Editing a minibinder against a nuclear transport factor 2 family protein

The target is a nuclear transport factor 2 family protein from Bacteroidota.

Target sequence: QNMESDFNKHAAEVKTYFTLNGQHTVKIDGNTAIGVSFSQLKMVRENDGKDILSDYSVKYEDIYIFQNDKWLIKERTGHFLIIETKILNN

Starting binder: SNGNELLERFSRSLEQLGPKSYKIKFLENESPDEAIIELTIWFPDRDEPIEILARVIREGDRFRLEVLN

Predicted starting complex, target first:
């Protein structure tokens, strides 16, 4: 129950959220599909008067099923391949 | 389109927690804004993941999460 507060609180604290989506591949096999994609995520939060950058490189593996004439995502796995944090001077 | 928006927004909130990896399984999609999910989160400083079964409801820019386990 406190989980809802934590997720919404973290989202509200981000001053700047930048994403750059990289390559995206999808392999379809009948009524299922597997997607692989990559993103660069940058998030800036203020902490004690300083702006803190969190810089992530993420790989996504998604499983889709074809249901009711639509492709629906059923599973996402996110892997944080590179994690970097630094203080910004601007 | 609408079903993927719930995933994208929830994934964004989850990623802000700084996990090593995570897995979201959609067990039941009740609407474009509501689903039953199984969530597994691995953190860098722990060997055991956190596992949560929950109902996720999107209300605008916010989520309501009802833990079921």
């Amino acid at each position: 129950q406190n989980m809802e507060s934590d997720f919404n609180k973290h989202a509200a604290e981000v001053k700047t959220y930048f994403t750059l989506n990289g390559q995206h591949t999808v392999k379809i096999d009948g009524n299922t599909a597997i997607g692989v994609s990559f993103s660069q995520l940058k998030m800036v939060r203020e902490n004690d008067g300083k702006d803190i950058l969190s810089d992530y490189s993420v790989k996504y593996e998604d499983i889709y099923i074809f249901q009711n004439d639509k492709w629906l995502i059923k599973e996402r796995t996110g892997h944080f391949l590179i994690i970097e944090t630094k203080i910004l001077n601007n | 389109s609408n079903g993927n928006e719930l995933l994208e927004r929830f994934s964004r909130s989850l990623e802000q927690l700084g996990p090593k990896s995570y897995k979201i399984k959609f067990l039941e999609n009740e609407s474009p804004d509501e689903a039953i999910i199984e969530l597994t989160i691995w953190f860098p400083d722990r060997d055991e993941p956190i596992e949560i079964l929950a109902r996720v409801i999107r209300e605008g820019d916010r989520f309501r999460l009802e833990v079921l386990n």

Every structure and binding outcome here is computed, not measured.

Problem: What is the predicted binding outcome of the binder edits I24D and F63N?

Solution: A large reduction, so the template, meaning the best design so far, remains the starting binder. In strand 1, D24 keeps the backbone hydrogen bond to target R76, but binder L7 and E8 lose contact with that arginine. In strand 4, N63 loses a backbone hydrogen bond to target N8. Making two hydrophobic residues polar may disturb the binder's core, though neither edit can be blamed alone.

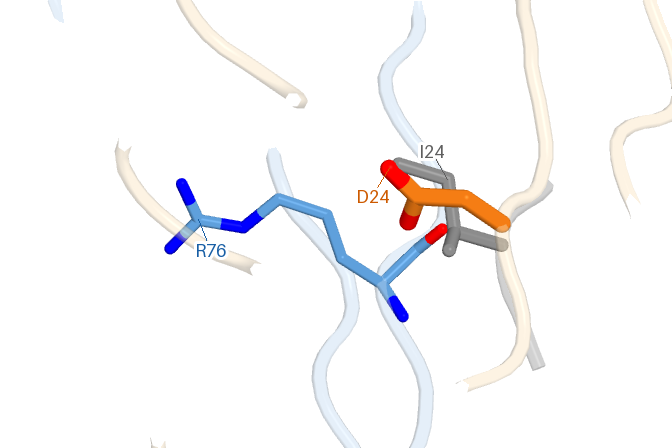
I24D beside target R76, with the old side chain gray, the new one orange and the target's residues blue. These views use one predicted model apiece and draw its polar contacts as dashes; only those that persist from model to model count as bonds in the text.

Problem: What does R12E do to predicted binding?

Solution: Nothing notable, and the template stays. This helix 1 position rests against target Y17 with either charge. Binder E8 loses its salt bridge to target R76, which suggests that the bridge is dispensable.

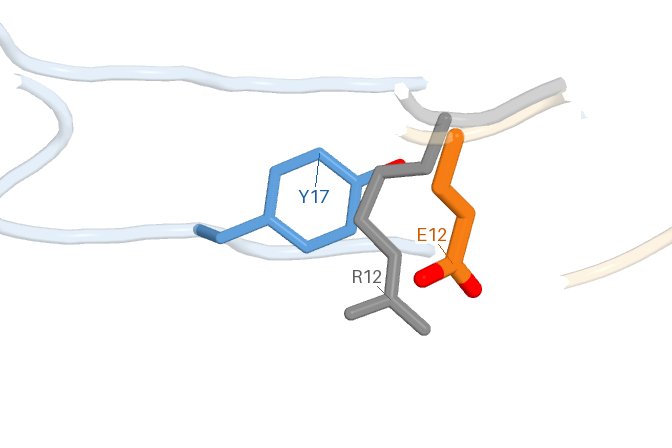
R12E beside target Y17.

Problem: Does the variant with R62Y and R64L lose predicted affinity?

Solution: Yes, it does, and both strand 4 edits are dropped. Y62 lies against target N8 as the arginine did, while L64 only grazes target E4, where R64 packed. Removing positive charge near that glutamate may be the cost, but this step cannot separate the edits.

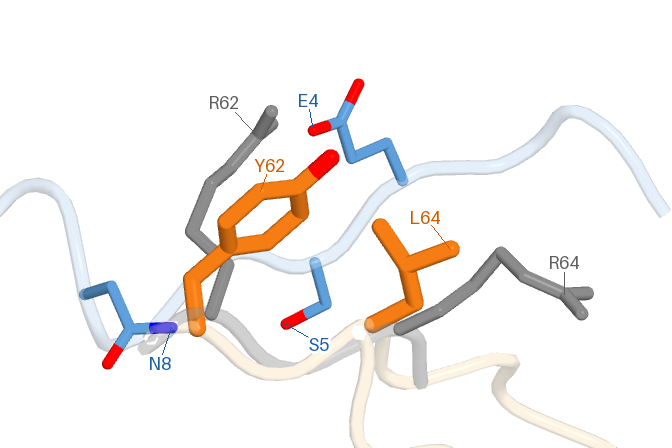
R62Y and R64L with target E4, S5 and N8.

Problem: Is the variant with F26Q and R64E expected to bind more tightly or more loosely than the template?

Solution: Neither; it does about as well and is set aside. In strand 1, Q26 keeps its backbone pairing with target K74 and trades ring packing for hydrogen bonds to target I73 and K74. E64 still touches target E4, so a positive charge at 64 appears not to be essential.

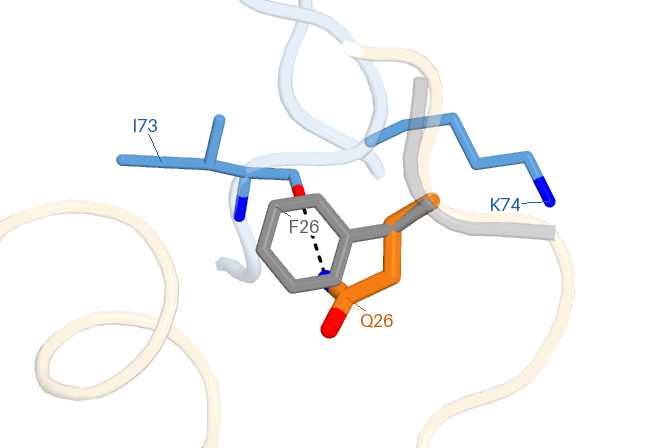
F26Q with target I73 and K74.

Problem: What is the modelled outcome of Y22F?

Solution: No meaningful shift, so the template stands. Either ring in strand 1 lies against target R76, G78 and F80, and the backbone pairing with G78 persists. The hydroxyl seems to add little here.

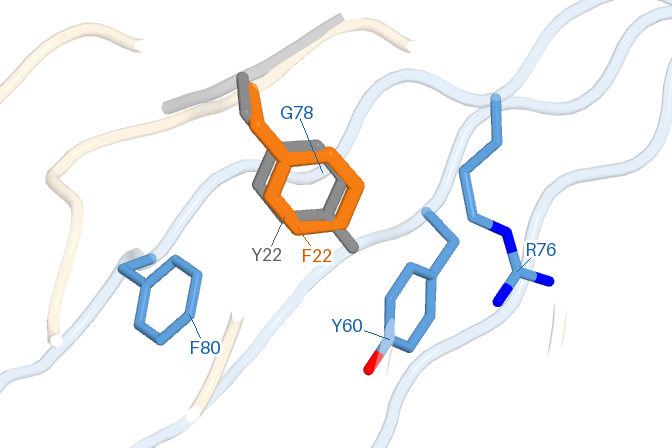
Y22F among target Y60, R76, G78 and F80.

Problem: What do E15L and Q16E do to predicted binding?

Solution: It holds steady, and neither helix 1 edit is kept. L15 gives up target L41 and a hydrogen bond to Y60, retains F80 and reaches Y56. E16 rests on target H10 and R45 instead of A11, V14 and M43, and the hydrogen bonds at 16 disappear. The two effects could offset each other.

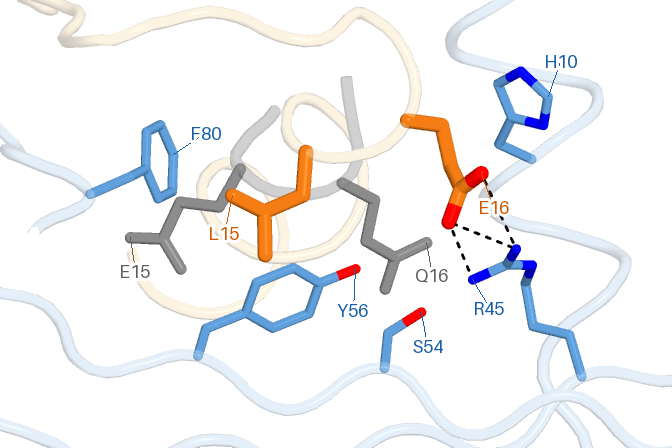
Q16E and E15L near target H10, R45, Y56 and F80, with the old binder laid onto the new pose.

Problem: Does the variant with R12Q and L65V lose computed affinity?

Solution: No, affinity is preserved in the model, and the template is unchanged. Q12 still meets target Y17. In strand 4, V65 retains target M3 and F7 and replaces a backbone hydrogen bond to target E4 with packing. A smaller hydrophobic residue apparently suffices.

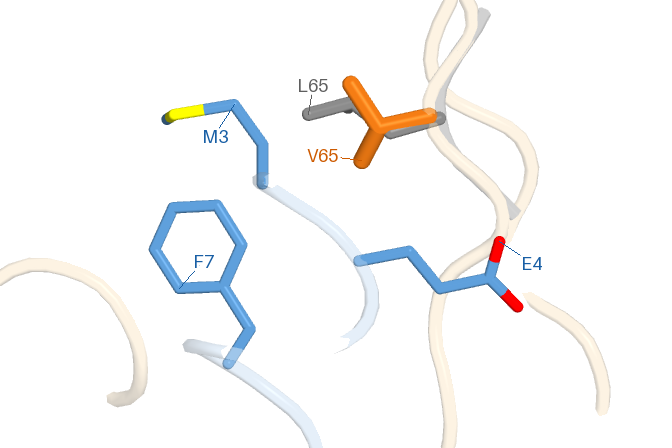
L65V with target M3, E4 and F7.

Problem: Is the Q16D variant predicted to bind more tightly or more loosely than the template?

Solution: More loosely, so it is discarded. D16 gains a salt bridge to target R45 and contacts with H10, and keeps M43. However, it loses glutamine's packing on target A11 and V14 and the hydrogen bond to A11's backbone. A short, charged side chain probably suits this partly hydrophobic patch poorly, even with a salt bridge.

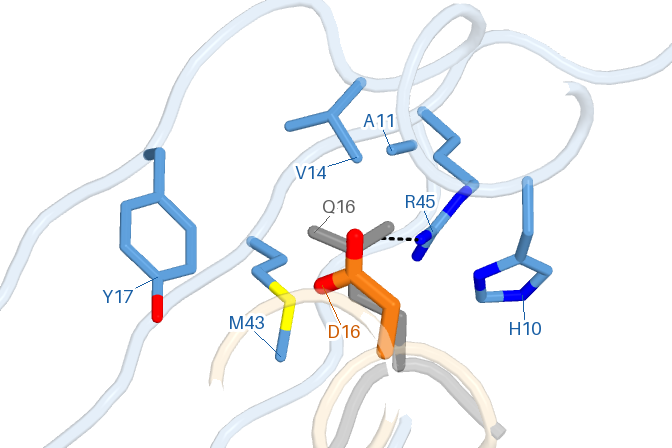
Q16D among target H10, A11, V14, M43 and R45.

Problem: What is the predicted binding outcome of L17W?

Solution: No real change, and leucine stays. At the end of helix 1, tryptophan keeps the contacts with target F7 and H10 and adds D6. There seems to be room for the larger ring but little reward.

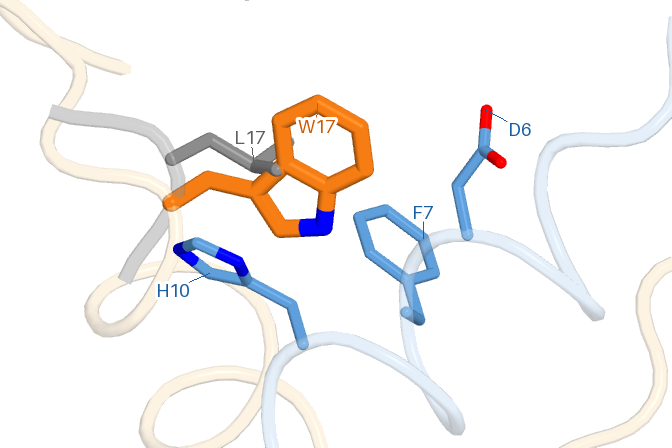
L17W with target D6, F7 and H10.

Problem: What do Q16Y and G18I do to modelled binding?

Solution: Nothing notable, so neither is adopted. Y16 retains glutamine's packing and adds target Y17, but loses the hydrogen bond to target A11. In the adjoining loop, I18 leans on target Y56, which glycine hardly reached. Binder Y22 also loses target F80, so gains and losses may cancel.

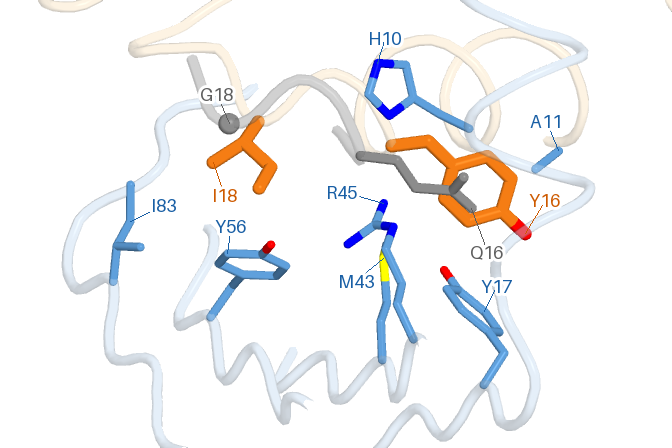
Q16Y and G18I near target A11, Y17, M43, R45 and Y56.

Problem: Does the E15A variant lose predicted affinity?

Solution: No, it gains a great deal and becomes the template. Glutamate touched target L41, Y60 and F80, whereas alanine sits against Y56 and F80. Binder S11 takes over hydrogen bonding to target Y60, and binder R12 reaches target M43. Burying a carboxylate among aromatic and hydrophobic residues strips it of water, and alanine probably avoids that cost while taking up little room.

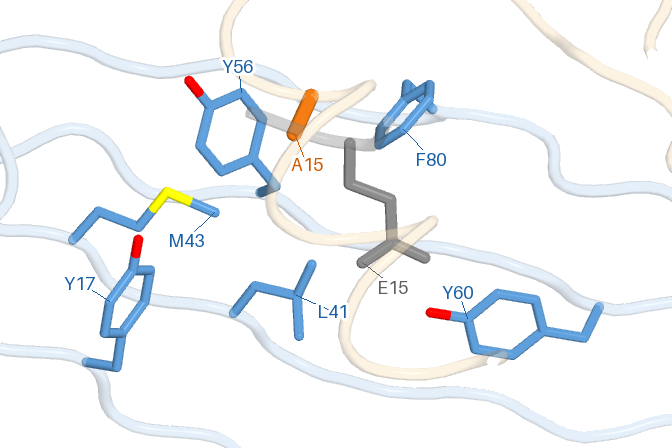
E15A among target L41, M43, Y56, Y60 and F80.

Problem: With G3L and A15F, is binding expected to be tighter or looser than the new template's?

Solution: Looser, and both edits are dropped. L3 gives helix 1 a contact with target I73 that glycine lacked, and F15 adds target L41, M43 and V58 to alanine's partners. Yet binder S11 loses its hydrogen bond to target Y60, and binder Q16 loses target M43. The ring may shift the helix, though G3L could also contribute.

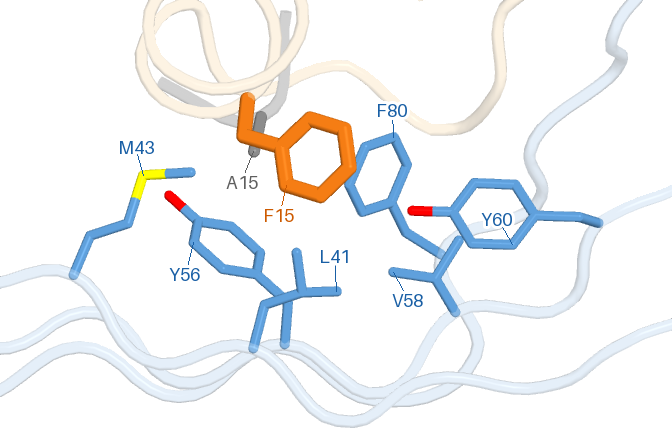
A15F among target L41, M43, Y56, V58, Y60 and F80.

Problem: What is the computed outcome of Q16V with Y22F?

Solution: An improvement, and both edits join E15A in the template. Q16 touched target H10 and M43, and V16 adds F7 and A11. F22 adds target Y60 and R76, while binder N4 gains hydrogen bonds to the backbone of target W71 and I73. A compact hydrophobic residue plausibly suits position 16. Y22F alone was neutral, but on an earlier template, so the credit belongs to the pair.

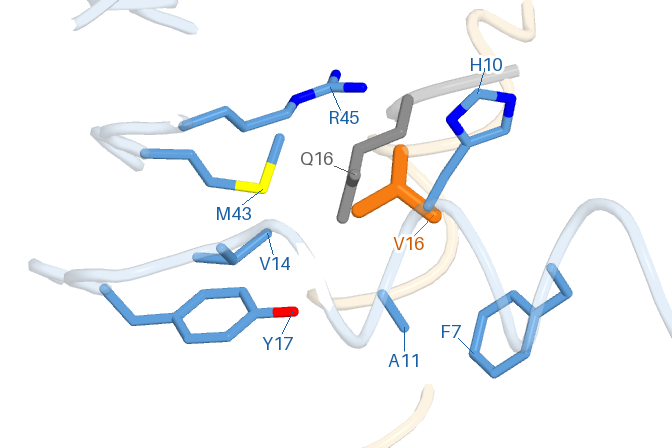
Q16V among target F7, H10, A11, M43 and R45.

Problem: What do V16F and F22M do to predicted binding?

Solution: They weaken it, and the template stays. F16 reaches target V14 but loses F7, A11 and the backbone hydrogen bond to R45. M22 keeps the strand pairing but no longer touches target R76. Bulk at 16, loss of the ring at 22, or both may be responsible.

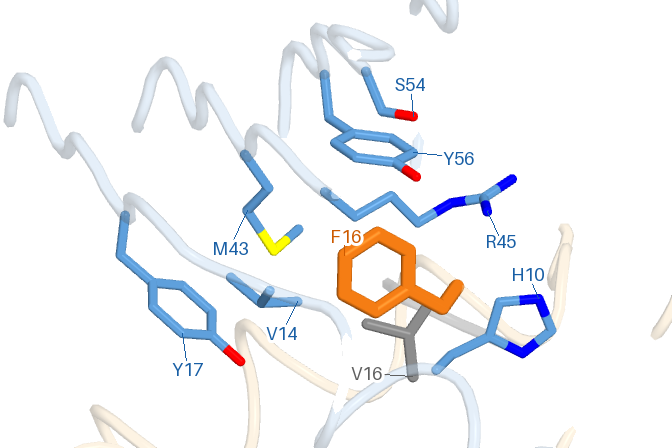
V16F near target H10, V14, M43 and R45.

Problem: Does the S13F variant lose modelled affinity?

Solution: No, it holds about level, and serine stays. From helix 1, serine touches target F7 and Y17, and phenylalanine adds A11, V14 and M43. The contacts do not explain why this extra packing brings no gain.

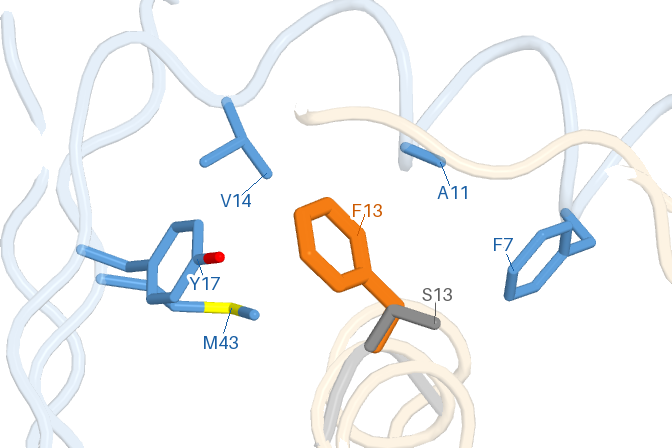
S13F among target F7, A11, V14, Y17 and M43.

Problem: Is the variant with A15F and F22Y predicted to bind more tightly or more loosely than the template?

Solution: Far more loosely, so it is discarded. F15 adds target Y17 and L41, but Y22 loses target Y60 and R76, and binder V16 loses target A11. Both steps containing A15F fare worse, which suggests crowding at 15, although neither isolates that edit.

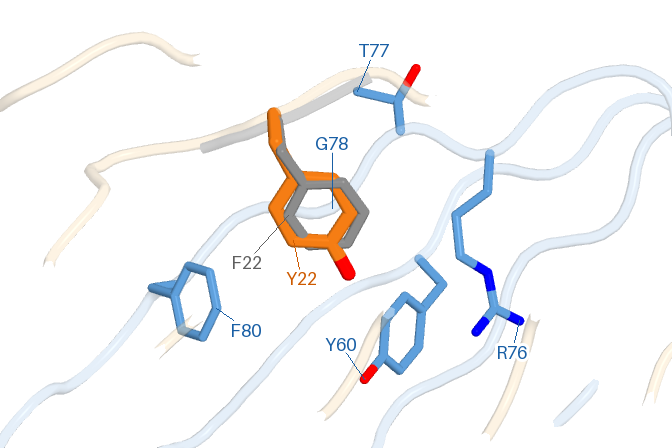
F22Y among target Y60, R76, G78 and F80.

Problem: What is the predicted binding outcome of L65R?

Solution: A large reduction, and leucine stays. L65 packs against target F7 and makes a backbone hydrogen bond to N8, whereas arginine only brushes them. Binder N4 also loses its hold on target W71, L72 and I73. A long, charged side chain probably fits this hydrophobic spot badly enough to unsettle other contacts.

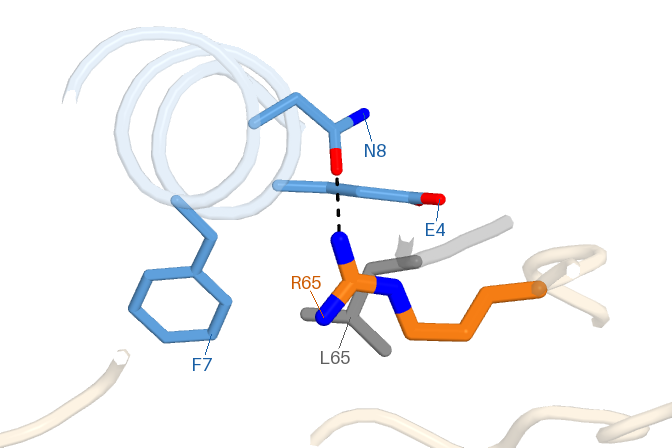
L65R with target E4, F7 and N8.

Problem: What do I50R and L65M do to computed binding?

Solution: It holds steady, and the template stands. In strand 3, R50 touches target M3 as isoleucine did. M65 keeps leucine's contacts with target F7 and N8 and adds M3, consistent with a preference for hydrophobic residues at 65.

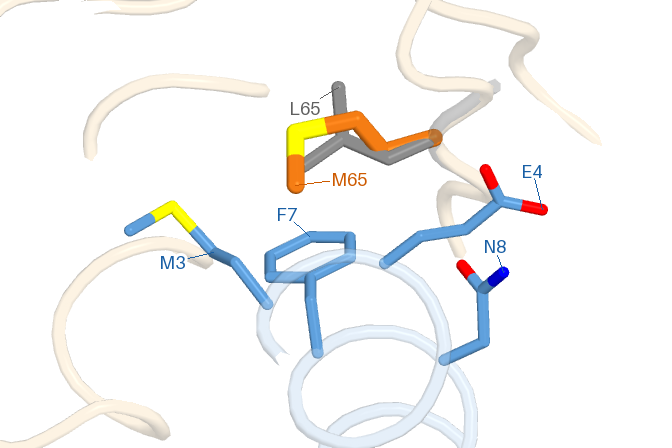
L65M with target M3, E4, F7 and N8.

The best design overall carries E15A, Q16V and Y22F. It is predicted to bind far better than the starting binder, and its interface is modelled with confidence.

Final binder: SNGNELLERFSRSLAVLGPKSFKIKFLENESPDEAIIELTIWFPDRDEPIEILARVIREGDRFRLEVLN

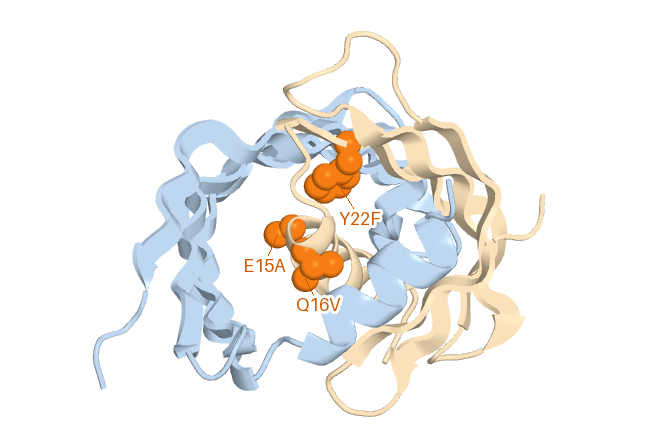
The final complex, with the target pale blue, the binder pale orange and the side chains that differ from the start as orange spheres.

The predictions favor a binder whose helix 1 presents small, nonpolar side chains to the target's hydrophobic surface. The clearest case is alanine at 15, against target M43, Y56 and F80. Valine at 16, against target F7, H10, A11 and M43, is favored together with phenylalanine at 22, against target Y60, R76 and F80. Binder positions 20, 22, 24 and 26 pair through their backbones with target F80, G78, R76 and K74. At binder position 65, beside target F7, leucine serves well, and valine or methionine appears tolerated.

The predictions disfavor glutamate at binder position 15, aspartate at 16 and arginine at 65. Less certainly, because the edits come in pairs, they disfavor phenylalanine at 15, polar replacements for I24 and F63, R62Y with R64L, and V16F with F22M. Charge at 12 matters little, and larger side chains at 13 and 17 add contacts without improving predicted binding.